# Fitting a nanobody to a Shewanella rhodanese-like protein

The nanobody in this study covered a glycine-rich loop and the adjoining helix on a rhodanese-like domain-containing protein from Shewanella. That surface offered exposed backbone, positively charged side chains and a hydrophobic patch.

Target sequence: MQTMPAVEVELASKAQCREWVCQKCQILDVRGEAEFAADHYPGALNIPLDRLADWARQQNCKAPLVLYCGKGIRAQMGINQLRDLGFTQLANGGSLAQLKETLG

Starting nanobody: QVQLVESGGGLVQAGGSLRLSCVVSGSSFSNTAYGWYRQAPGKQRELVAAIDSSGSTFYVDSVKGRFTISKDNAKKTVYLQMNSLKPEDTADYFCNLDSEEDDDLDVWGQGTQVTVSS

Predicted starting complex, target first:
Amino acid sequence: MQTMPAVEVELASKAQCREWVCQKCQILDVRGEAEFAADHYPGALNIPLDRLADWARQQNCKAPLVLYCGKGIRAQMGINQLRDLGFTQLANGGSLAQLKETLG
Amino acid sequence: QVQLVESGGGLVQAGGSLRLSCVVSGSSFSNTAYGWYRQAPGKQRELVAAIDSSGSTFYVDSVKGRFTISKDNAKKTVYLQMNSLKPEDTADYFCNLDSEEDDDLDVWGQGTQVTVSS
């Protein structure tokens, strides 16, 4: 069986992700609070999936956001919600481990 | 340890229906998002449908309106109802999960083959 990425979504390239971090993009951890407390990407904001839409109403929908979770499934669902709310610069970072590999 | 057992695949004529099942063991079934993936020959595995703990769903455009993901928490089972099947839906189908407790495990089942003849 082939090794596959955690989720079949368009992951942003390493160059794209680094550009957005330099622009102070927000990195959102859409996992639960307990997962976040155990370990998370430095500087990430924890917005669990069930609160994401409410949080998003307070945000600039043109700002770049990178979402991640355990395997990218929750992140893809969050991206779908945000796209419906008018966000245009969204990336699925996959898992915490994948995001660390991509951004360092 | 998580185990995933897919079933319900088979050979079906275009326009037909199939219901796939994924029995999950070794995980708390609550607080878990589940996804169905498919992999056609020579292609990468792709997520086609997902359901979270609140029951919210996601579908890729190519299956929206034809496929329905659901779950039964008592049976620890995730389903994919596939209607109006097309030859393009031919693939191996796999389930997986994204949970607080087992999100570091890279475990897959054997999958279930769906073949749609024209």
């Amino acid at each position: 069986m082939q090794t596959m990425p955690a989720v079949e979504v368009e992951l942003a390239s390493k160059a794209q992700c680094r550009e957005w971090v330099c622009q102070k993009c927000q990195i959102l951890d859409v996992r639960g609070e307990a997962e976040f407390a155990a370990d998370h990407y430095p500087g990430a904001l924890n917005i669990p999936l069930d609160r994401l839409a409410d949080w998003a109403r307070q945000q600039n929908c043109k700002a770049p956001l990178v979402l991640y979770c355990g395997k990218g499934i929750r992140a893809q669902m969050g991206i779908n919600q945000l796209r419906d709310l008018g966000f245009t610069q969204l990336a699925n970072g996959g898992s915490l481990a994948q995001l660390k590999e991509t951004l360092g | 340890q998580v185990q995933l057992v897919e079933s319900g695949g088979g050979l079906v004529q275009a326009g037909g229906s199939l219901r796939l099942s994924c029995v999950v063991s070794g995980s708390s079934f609550s607080n878990t998002a589940y996804g169905w993936y498919r992999q056609a020959p020579g292609k990468q595995r792709e997520l086609v449908a997902a359901i979270d703990s609140s029951g919210s769903t996601f579908y890729v455009d190519s299956v929206k309106g034809r496929f329905t993901i659901s779950k039964d928490n008592a049976k620890k089972t995730v389903y994919l109802q596939m209607n109006s099947l097309k030859p393009e839906d031919t693939a191996d189908y796999f389930c997986n999960l994204d949970s607080e407790e087992d999100d570091d495990l890279d475990v897959w089942g054997q999958g279930t083959q769906v073949t749609v003849s024209s």

The binder's third complementarity-determining region (CDR3) met the target loop at Gly70 and Lys71, while its CDR2 and framework lay against the target helix from Ile73 to Asn80. All structures and binding changes described here were predicted computationally rather than measured. Each variant was made from the running best, and its replacements were carried forward only if it ranked higher.

## 1. Asp52Phe

In the binder's CDR2, Asp52 rested against the target's Met77. With phenylalanine there, predicted affinity fell. No reliable binding geometry emerged, but the aromatic ring may have been too bulky for the space that aspartate occupied.

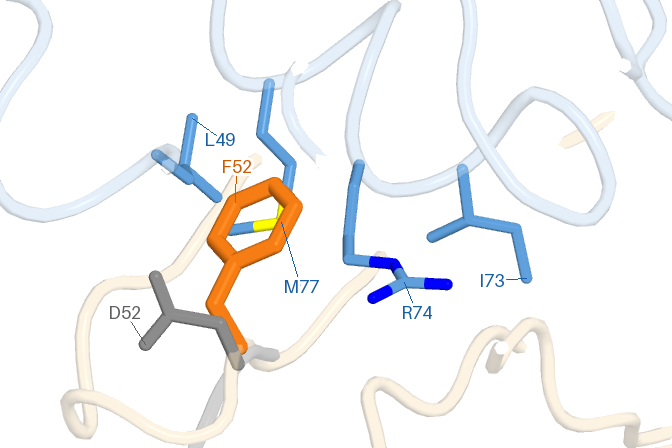
Asp52Phe is overlaid on the earlier pose, with the old side chain gray, the new one orange, and target Leu49, Ile73, Arg74 and Met77 blue. Here and below, any dashes link polar atoms that lie close in one sampled model; only those that persist from model to model count as bonds in the text.

## 2. Asn31Arg+Phe58Val

Asn31 in CDR1 had no stable partner, whereas Phe58 in CDR2 lay against the target's Gln76 and Asn80. The variant ranked far lower and could not be placed with confidence. Valine probably could not cover the helix as the ring had, although the arginine may also have contributed.

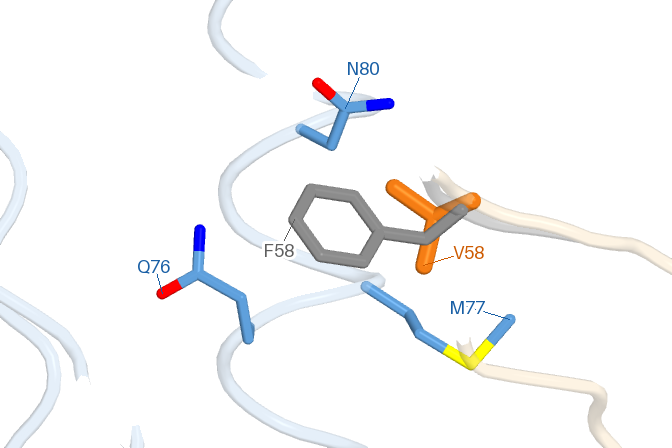
Phe58Val is superimposed on the earlier pose beside target Gln76, Met77 and Asn80.

## 3. Ile51Tyr+Leu105Asp

Ile51 in CDR2 grazed the target's Met77, and Leu105 in CDR3 hydrogen-bonded through its backbone to the target's Lys71. Predicted affinity rose, making this the running best.

Tyr51 remained peripheral and Asp105 had no persistent contact, but the binder shifted. Its Ala33, Leu47 and Phe58 gained packing against target Arg74, Ile73 and Met77, respectively, while CDR3 loosened around target Lys71. Better coverage of the helix may explain the gain, which could not be assigned to either replacement alone.

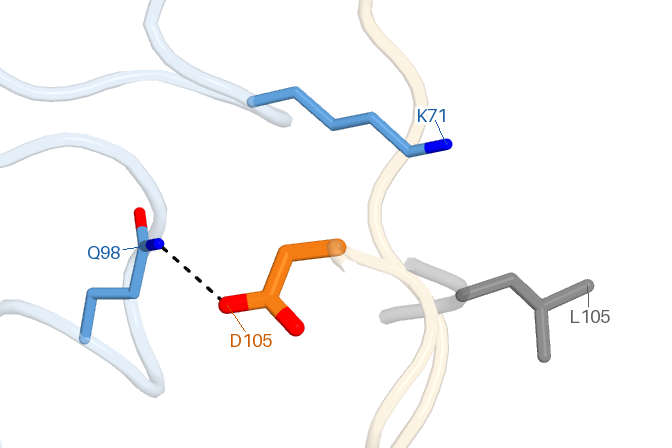
Leu105Asp appears with target Lys71 and Gln98, the old binder overlaid on the new pose.

## 4. Asp52Leu+Ser54Asp

Within CDR2, Asp52 now touched the target's Leu49 and Met77, and Ser54 brushed its Asp50. Replacing both was predicted to be severely damaging. No dependable pose remained. Leucine may have fitted poorly, or the new aspartate may have been repelled by target Asp50.

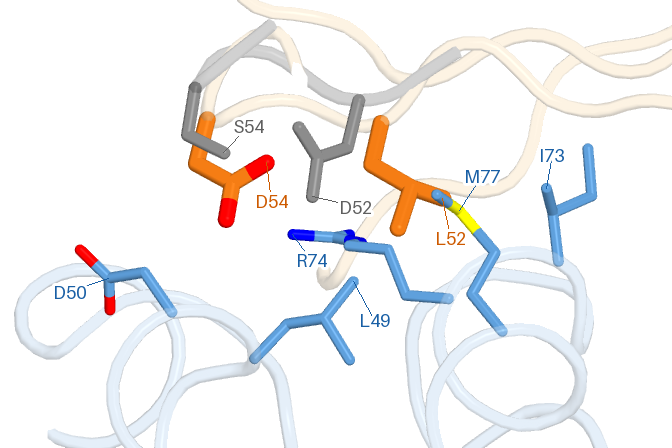
Asp52Leu+Ser54Asp is laid onto the earlier pose near target Leu49, Asp50, Ile73, Arg74 and Met77.

## 5. Tyr34Asn

Tyr34 in CDR1 made only marginal contact with the target's Ile73. Predicted affinity was much lower with asparagine.

That marginal contact persisted, but binder Asp52 lost target Leu49. Binder Asp98 gained packing against target Lys71 while losing Cys69 and a backbone hydrogen bond to Arg74. The tyrosine may therefore have supported the binding loops from within the nanobody.

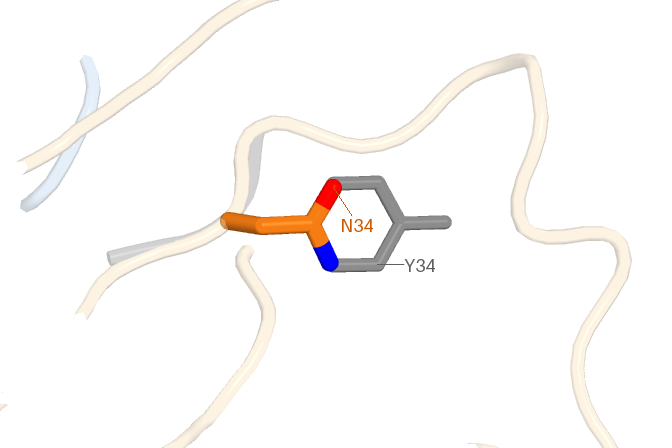
Tyr34Asn is shown with no target residue near enough to draw.

## 6. Ala33Gly+Leu97His

Ala33 in CDR1 sat against the target's Arg74, and Leu97 in CDR3 skimmed its Lys71 and Ile73. Predicted affinity fell sharply, leaving the binding mode uncertain. Glycine removed a methyl group and added flexibility, while histidine made a hydrophobic position more polar. Either could have unsettled the loops.

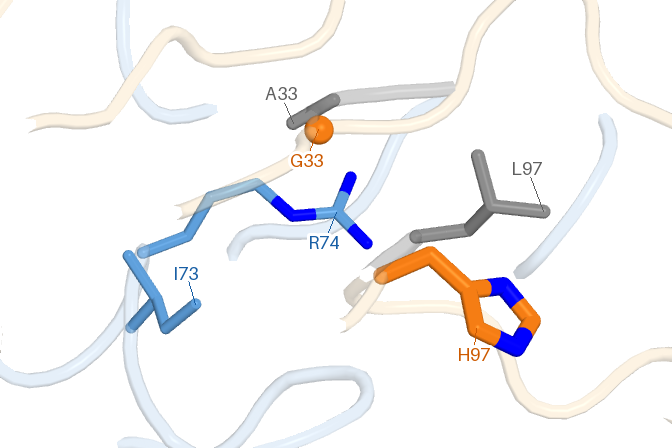
Ala33Gly+Leu97His is shown with target Ile73 and Arg74.

## 7. Leu97Trp+Ser99Asn

Both CDR3 residues touched the target lightly, Leu97 at Lys71 and Ile73, and Ser99 at Gly70 and Lys71. The pair of replacements was expected to reduce affinity.

Trp97 gained nothing, and Asn99 merely grazed target Glu35 and Arg74. Between them, binder Asp98 lost hydrogen bonds to target Gly72 and Arg74, suggesting that its neighbors influenced how it sat in the loop.

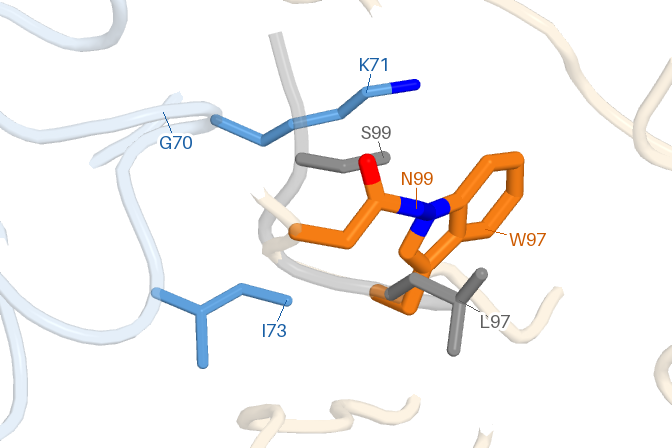
Leu97Trp+Ser99Asn appears beside target Gly70, Lys71 and Ile73.

## 8. Asp52Phe

Phenylalanine again replaced Asp52, which in the running best contacted target Leu49 and Met77. The variant ranked lower.

The ring reached target Ile73, Gln76 and Met77, but the binder moved. Its Ala33 lost target Arg74, and its Ala50 and Phe58 lost target Met77. New framework hydrogen bonds apparently did not compensate for that packing.

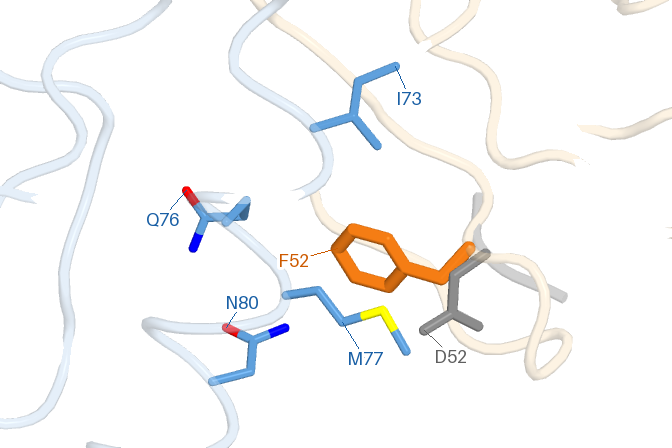
Asp52Phe is shown with target Ile73, Gln76, Met77 and Asn80, the old binder laid onto the new pose.

## 9. Tyr51Asp+Asp98Ser

Tyr51 scarcely reached target Met77. Asp98 in CDR3, by contrast, hydrogen-bonded to the target backbone from Gly70 through Arg74 and formed a salt bridge with Arg74. Predicted affinity fell steeply.

No convincing complex was obtained. Backbone NH groups at the start of a helix often cradle an anion, and serine lacked both the charge and the reach of aspartate. This was the likelier cause, though Tyr51Asp was not tested separately.

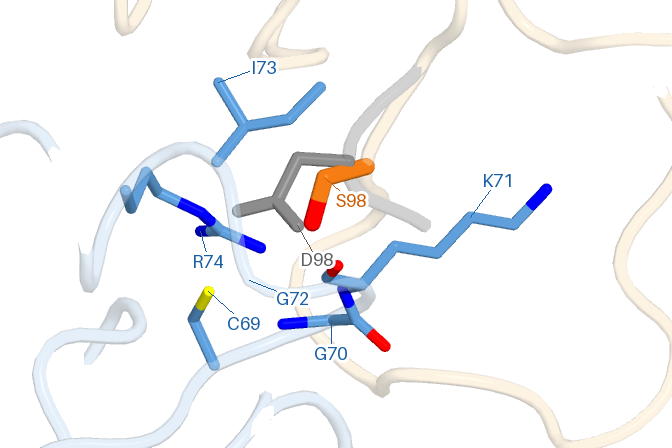
Asp98Ser is overlaid on the earlier pose against target Cys69 through Arg74.

## 10. Asp98Asn+Glu100Pro

Asp98 occupied the target loop, while nearby Glu100 formed a salt bridge with target Arg31 and touched target Leu96. This variant ranked far lower, with no trustworthy pose. Asparagine resembles aspartate in shape, so the result was consistent with a need for negative charge, but proline could also have distorted CDR3.

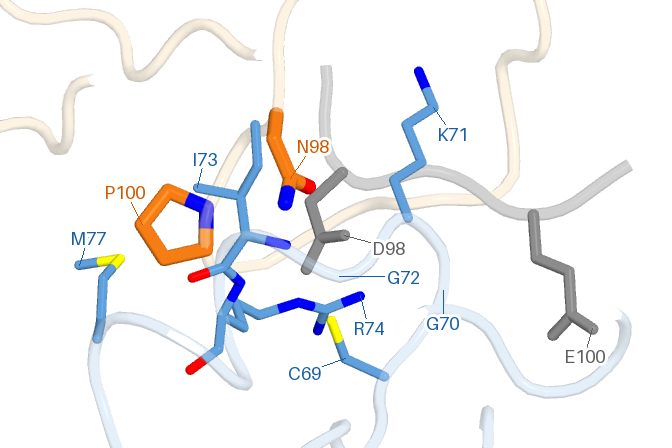
Asp98Asn+Glu100Pro is shown with target Cys69 through Arg74 and Met77.

## 11. Phe58Tyr+Leu97Tyr

Phe58 covered the target's Gln76, Met77 and Asn80, and Leu97 lay just within reach of its Lys71 and Ile73. With tyrosine at both positions, predicted affinity was lower.

Tyr58 kept the same partners, and Tyr97 gained packing and a hydrogen bond with target Lys71. However, the pose shifted, and binder Asp98 lost contact with target Cys69 and hydrogen bonds to Gly72 and Arg74. That disturbance probably outweighed the new bond.

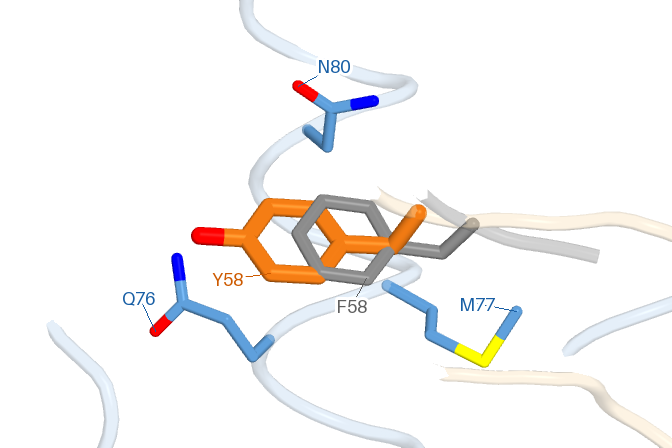
Phe58Tyr appears against target Gln76, Met77 and Asn80.

## 12. Glu100Ser

Serine replaced Glu100, the CDR3 residue that paired with target Arg31 and leaned on target Leu96. The replacement was predicted to be advantageous and entered the running best.

In an adjusted pose, Ser100 hydrogen-bonded to both Arg31 and Glu35 of the target. A small, neutral hydroxyl can donate and accept hydrogen bonds, so it plausibly suited this mixed-charge site better than a carboxylate that Glu35 would repel.

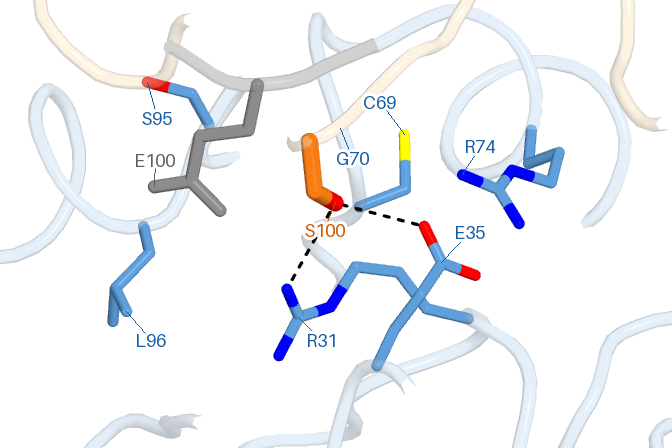
Glu100Ser is shown among target residues including Arg31, Glu35, Arg74 and Leu96.

## 13. Phe58Tyr+Asp104Trp

Phe58 still lay across target Gln76, Met77 and Asn80, while Asp104 in CDR3 had no consistent partner. The replacements were predicted to be tolerated, with affinity about unchanged, and were not retained.

Tyr58 preserved the helix contacts, and Trp104 only brushed target Lys71. Either ring thus seemed acceptable at position 58, pointing to Leu97Tyr as the likelier liability in variant 11.

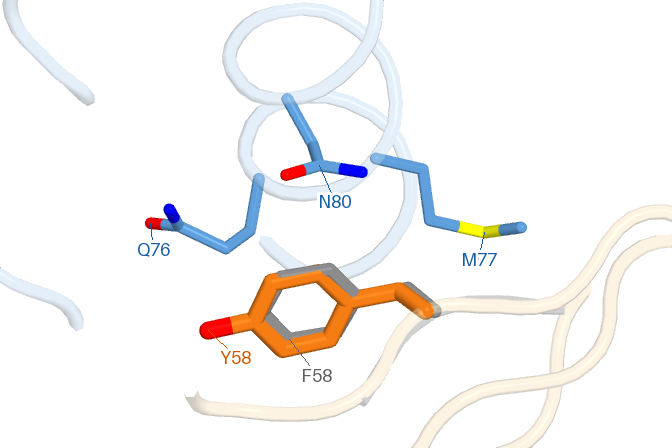
Phe58Tyr is drawn beside target Gln76, Met77 and Asn80.

## 14. Asp98Glu+Asp105Gly

Asp98 engaged the target's loop backbone and Arg74, whereas Asp105 lightly touched its Lys71. Predicted affinity fell.

Glu98 kept the salt bridge but lost the backbone-mediated hydrogen bonds with target Gly70 and Arg74, and binder Ser100 lost target Arg31. New hydrogen bonds included one from the Gly105 backbone to target Lys71. The longer acid probably fitted less precisely, although glycine's flexibility may also have mattered.

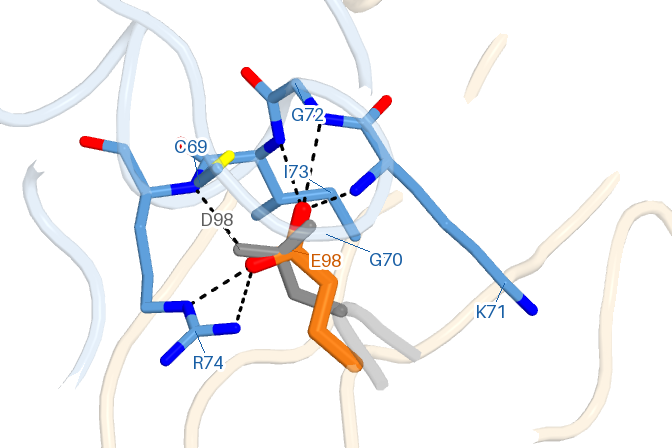
Asp98Glu appears with target Cys69 through Arg74.

## 15. Tyr51Gln+Thr57Leu

Tyr51 and Thr57 in CDR2 each made glancing contact with target Met77. The variant ranked higher and became the running best. Gln51 and Leu57 touched that methionine just as lightly, so the contacts did not explain the gain or show which replacement produced it.

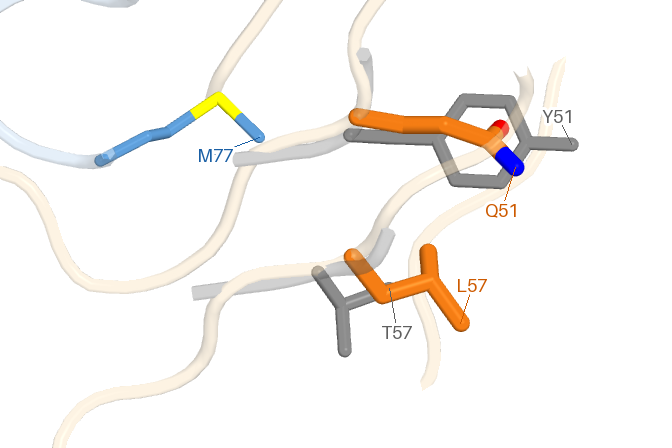
Tyr51Gln+Thr57Leu is shown near target Met77.

## 16. Leu57Thr+Phe58Val

Leu57, at the fringe of target Met77, reverted to threonine, and valine replaced Phe58, which pressed against target Met77 and Asn80. Predicted affinity was far lower, and the binder could not be reliably positioned. Threonine had been accommodated in earlier designs, so loss of the aromatic ring was the more plausible cause, as in variant 2.

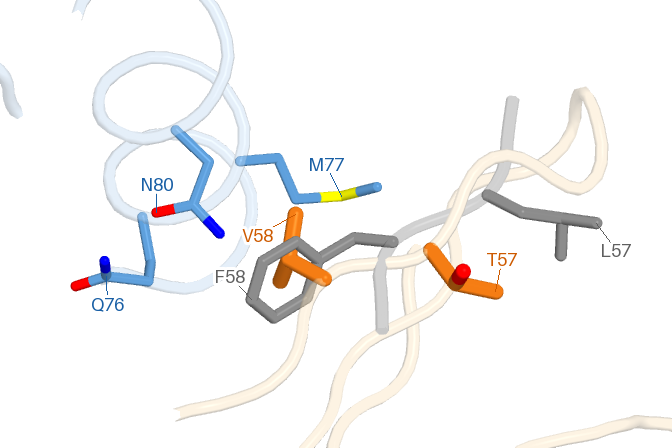
Leu57Thr+Phe58Val is superimposed on the earlier pose with target Gln76, Met77 and Asn80.

## 17. Ala50Val+Leu57Tyr

Ala50 in CDR2 sat directly against target Met77, which Leu57 only grazed. These replacements were expected to reduce affinity greatly.

The binder moved, bringing Val50 against target Arg74 and Tyr57 near target Asp50. Its Ala33, Leu47 and Asp52 lost target Arg74, Gln76 and Leu49, respectively. Branched valine may have crowded a close-fitting surface, though the tyrosine could have shared responsibility.

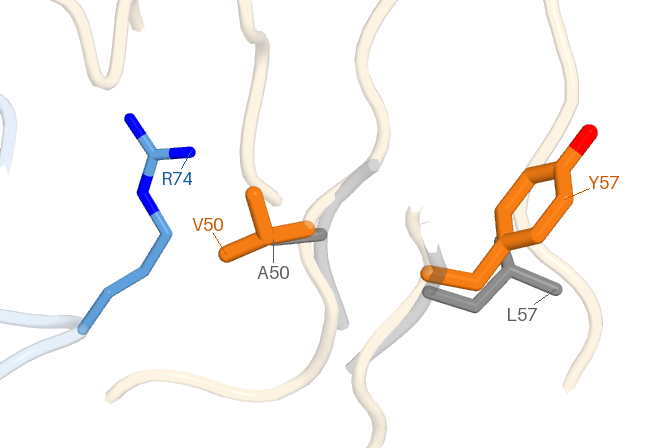
Ala50Val+Leu57Tyr appears with target Arg74, the old binder overlaid on the new pose.

## The final design and what the target favored

Variant 15 was the overall best, differing from the start by Ile51Gln+Thr57Leu+Glu100Ser+Leu105Asp. Its predicted affinity was far higher than that of the starting nanobody, and its interface was modelled with moderate confidence.

Final sequence: QVQLVESGGGLVQAGGSLRLSCVVSGSSFSNTAYGWYRQAPGKQRELVAAQDSSGSLFYVDSVKGRFTISKDNAKKTVYLQMNSLKPEDTADYFCNLDSSEDDDDDVWGQGTQVTVSS

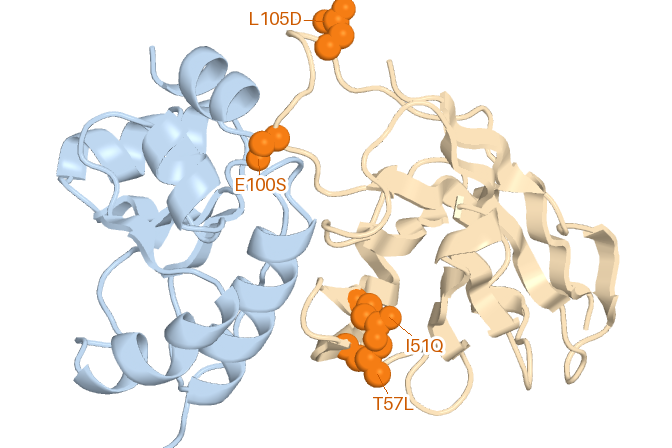
The final complex shows the target in pale blue and the binder in pale orange, with side chains that differ from the start as orange spheres.

The predictions favored a binder anchored by aspartate at position 98, where a short, charged side chain could meet both the target's loop backbone and Arg74. They preferred a small, neutral hydrogen-bonding residue at position 100, facing target Arg31 and Glu35. Along the target helix, they favored an aromatic ring at binder position 58 and compact residues at 33, 50 and 52. The binder's Tyr37 and Leu47 covered target Ile73, and its Asn96 hydrogen-bonded to target Lys71, but these positions were never varied.

The predictions argued against added bulk at binder positions 50 and 52, removal of the ring at 34 or 58, aromatic replacements for Leu97, and changes to the charge or length of Asp98. Only the evidence at positions 34, 52 and 100 came from single replacements, so the other preferences were less certain. In general, new contacts were not favored when they came at the expense of the seated aspartate or the packing along the helix.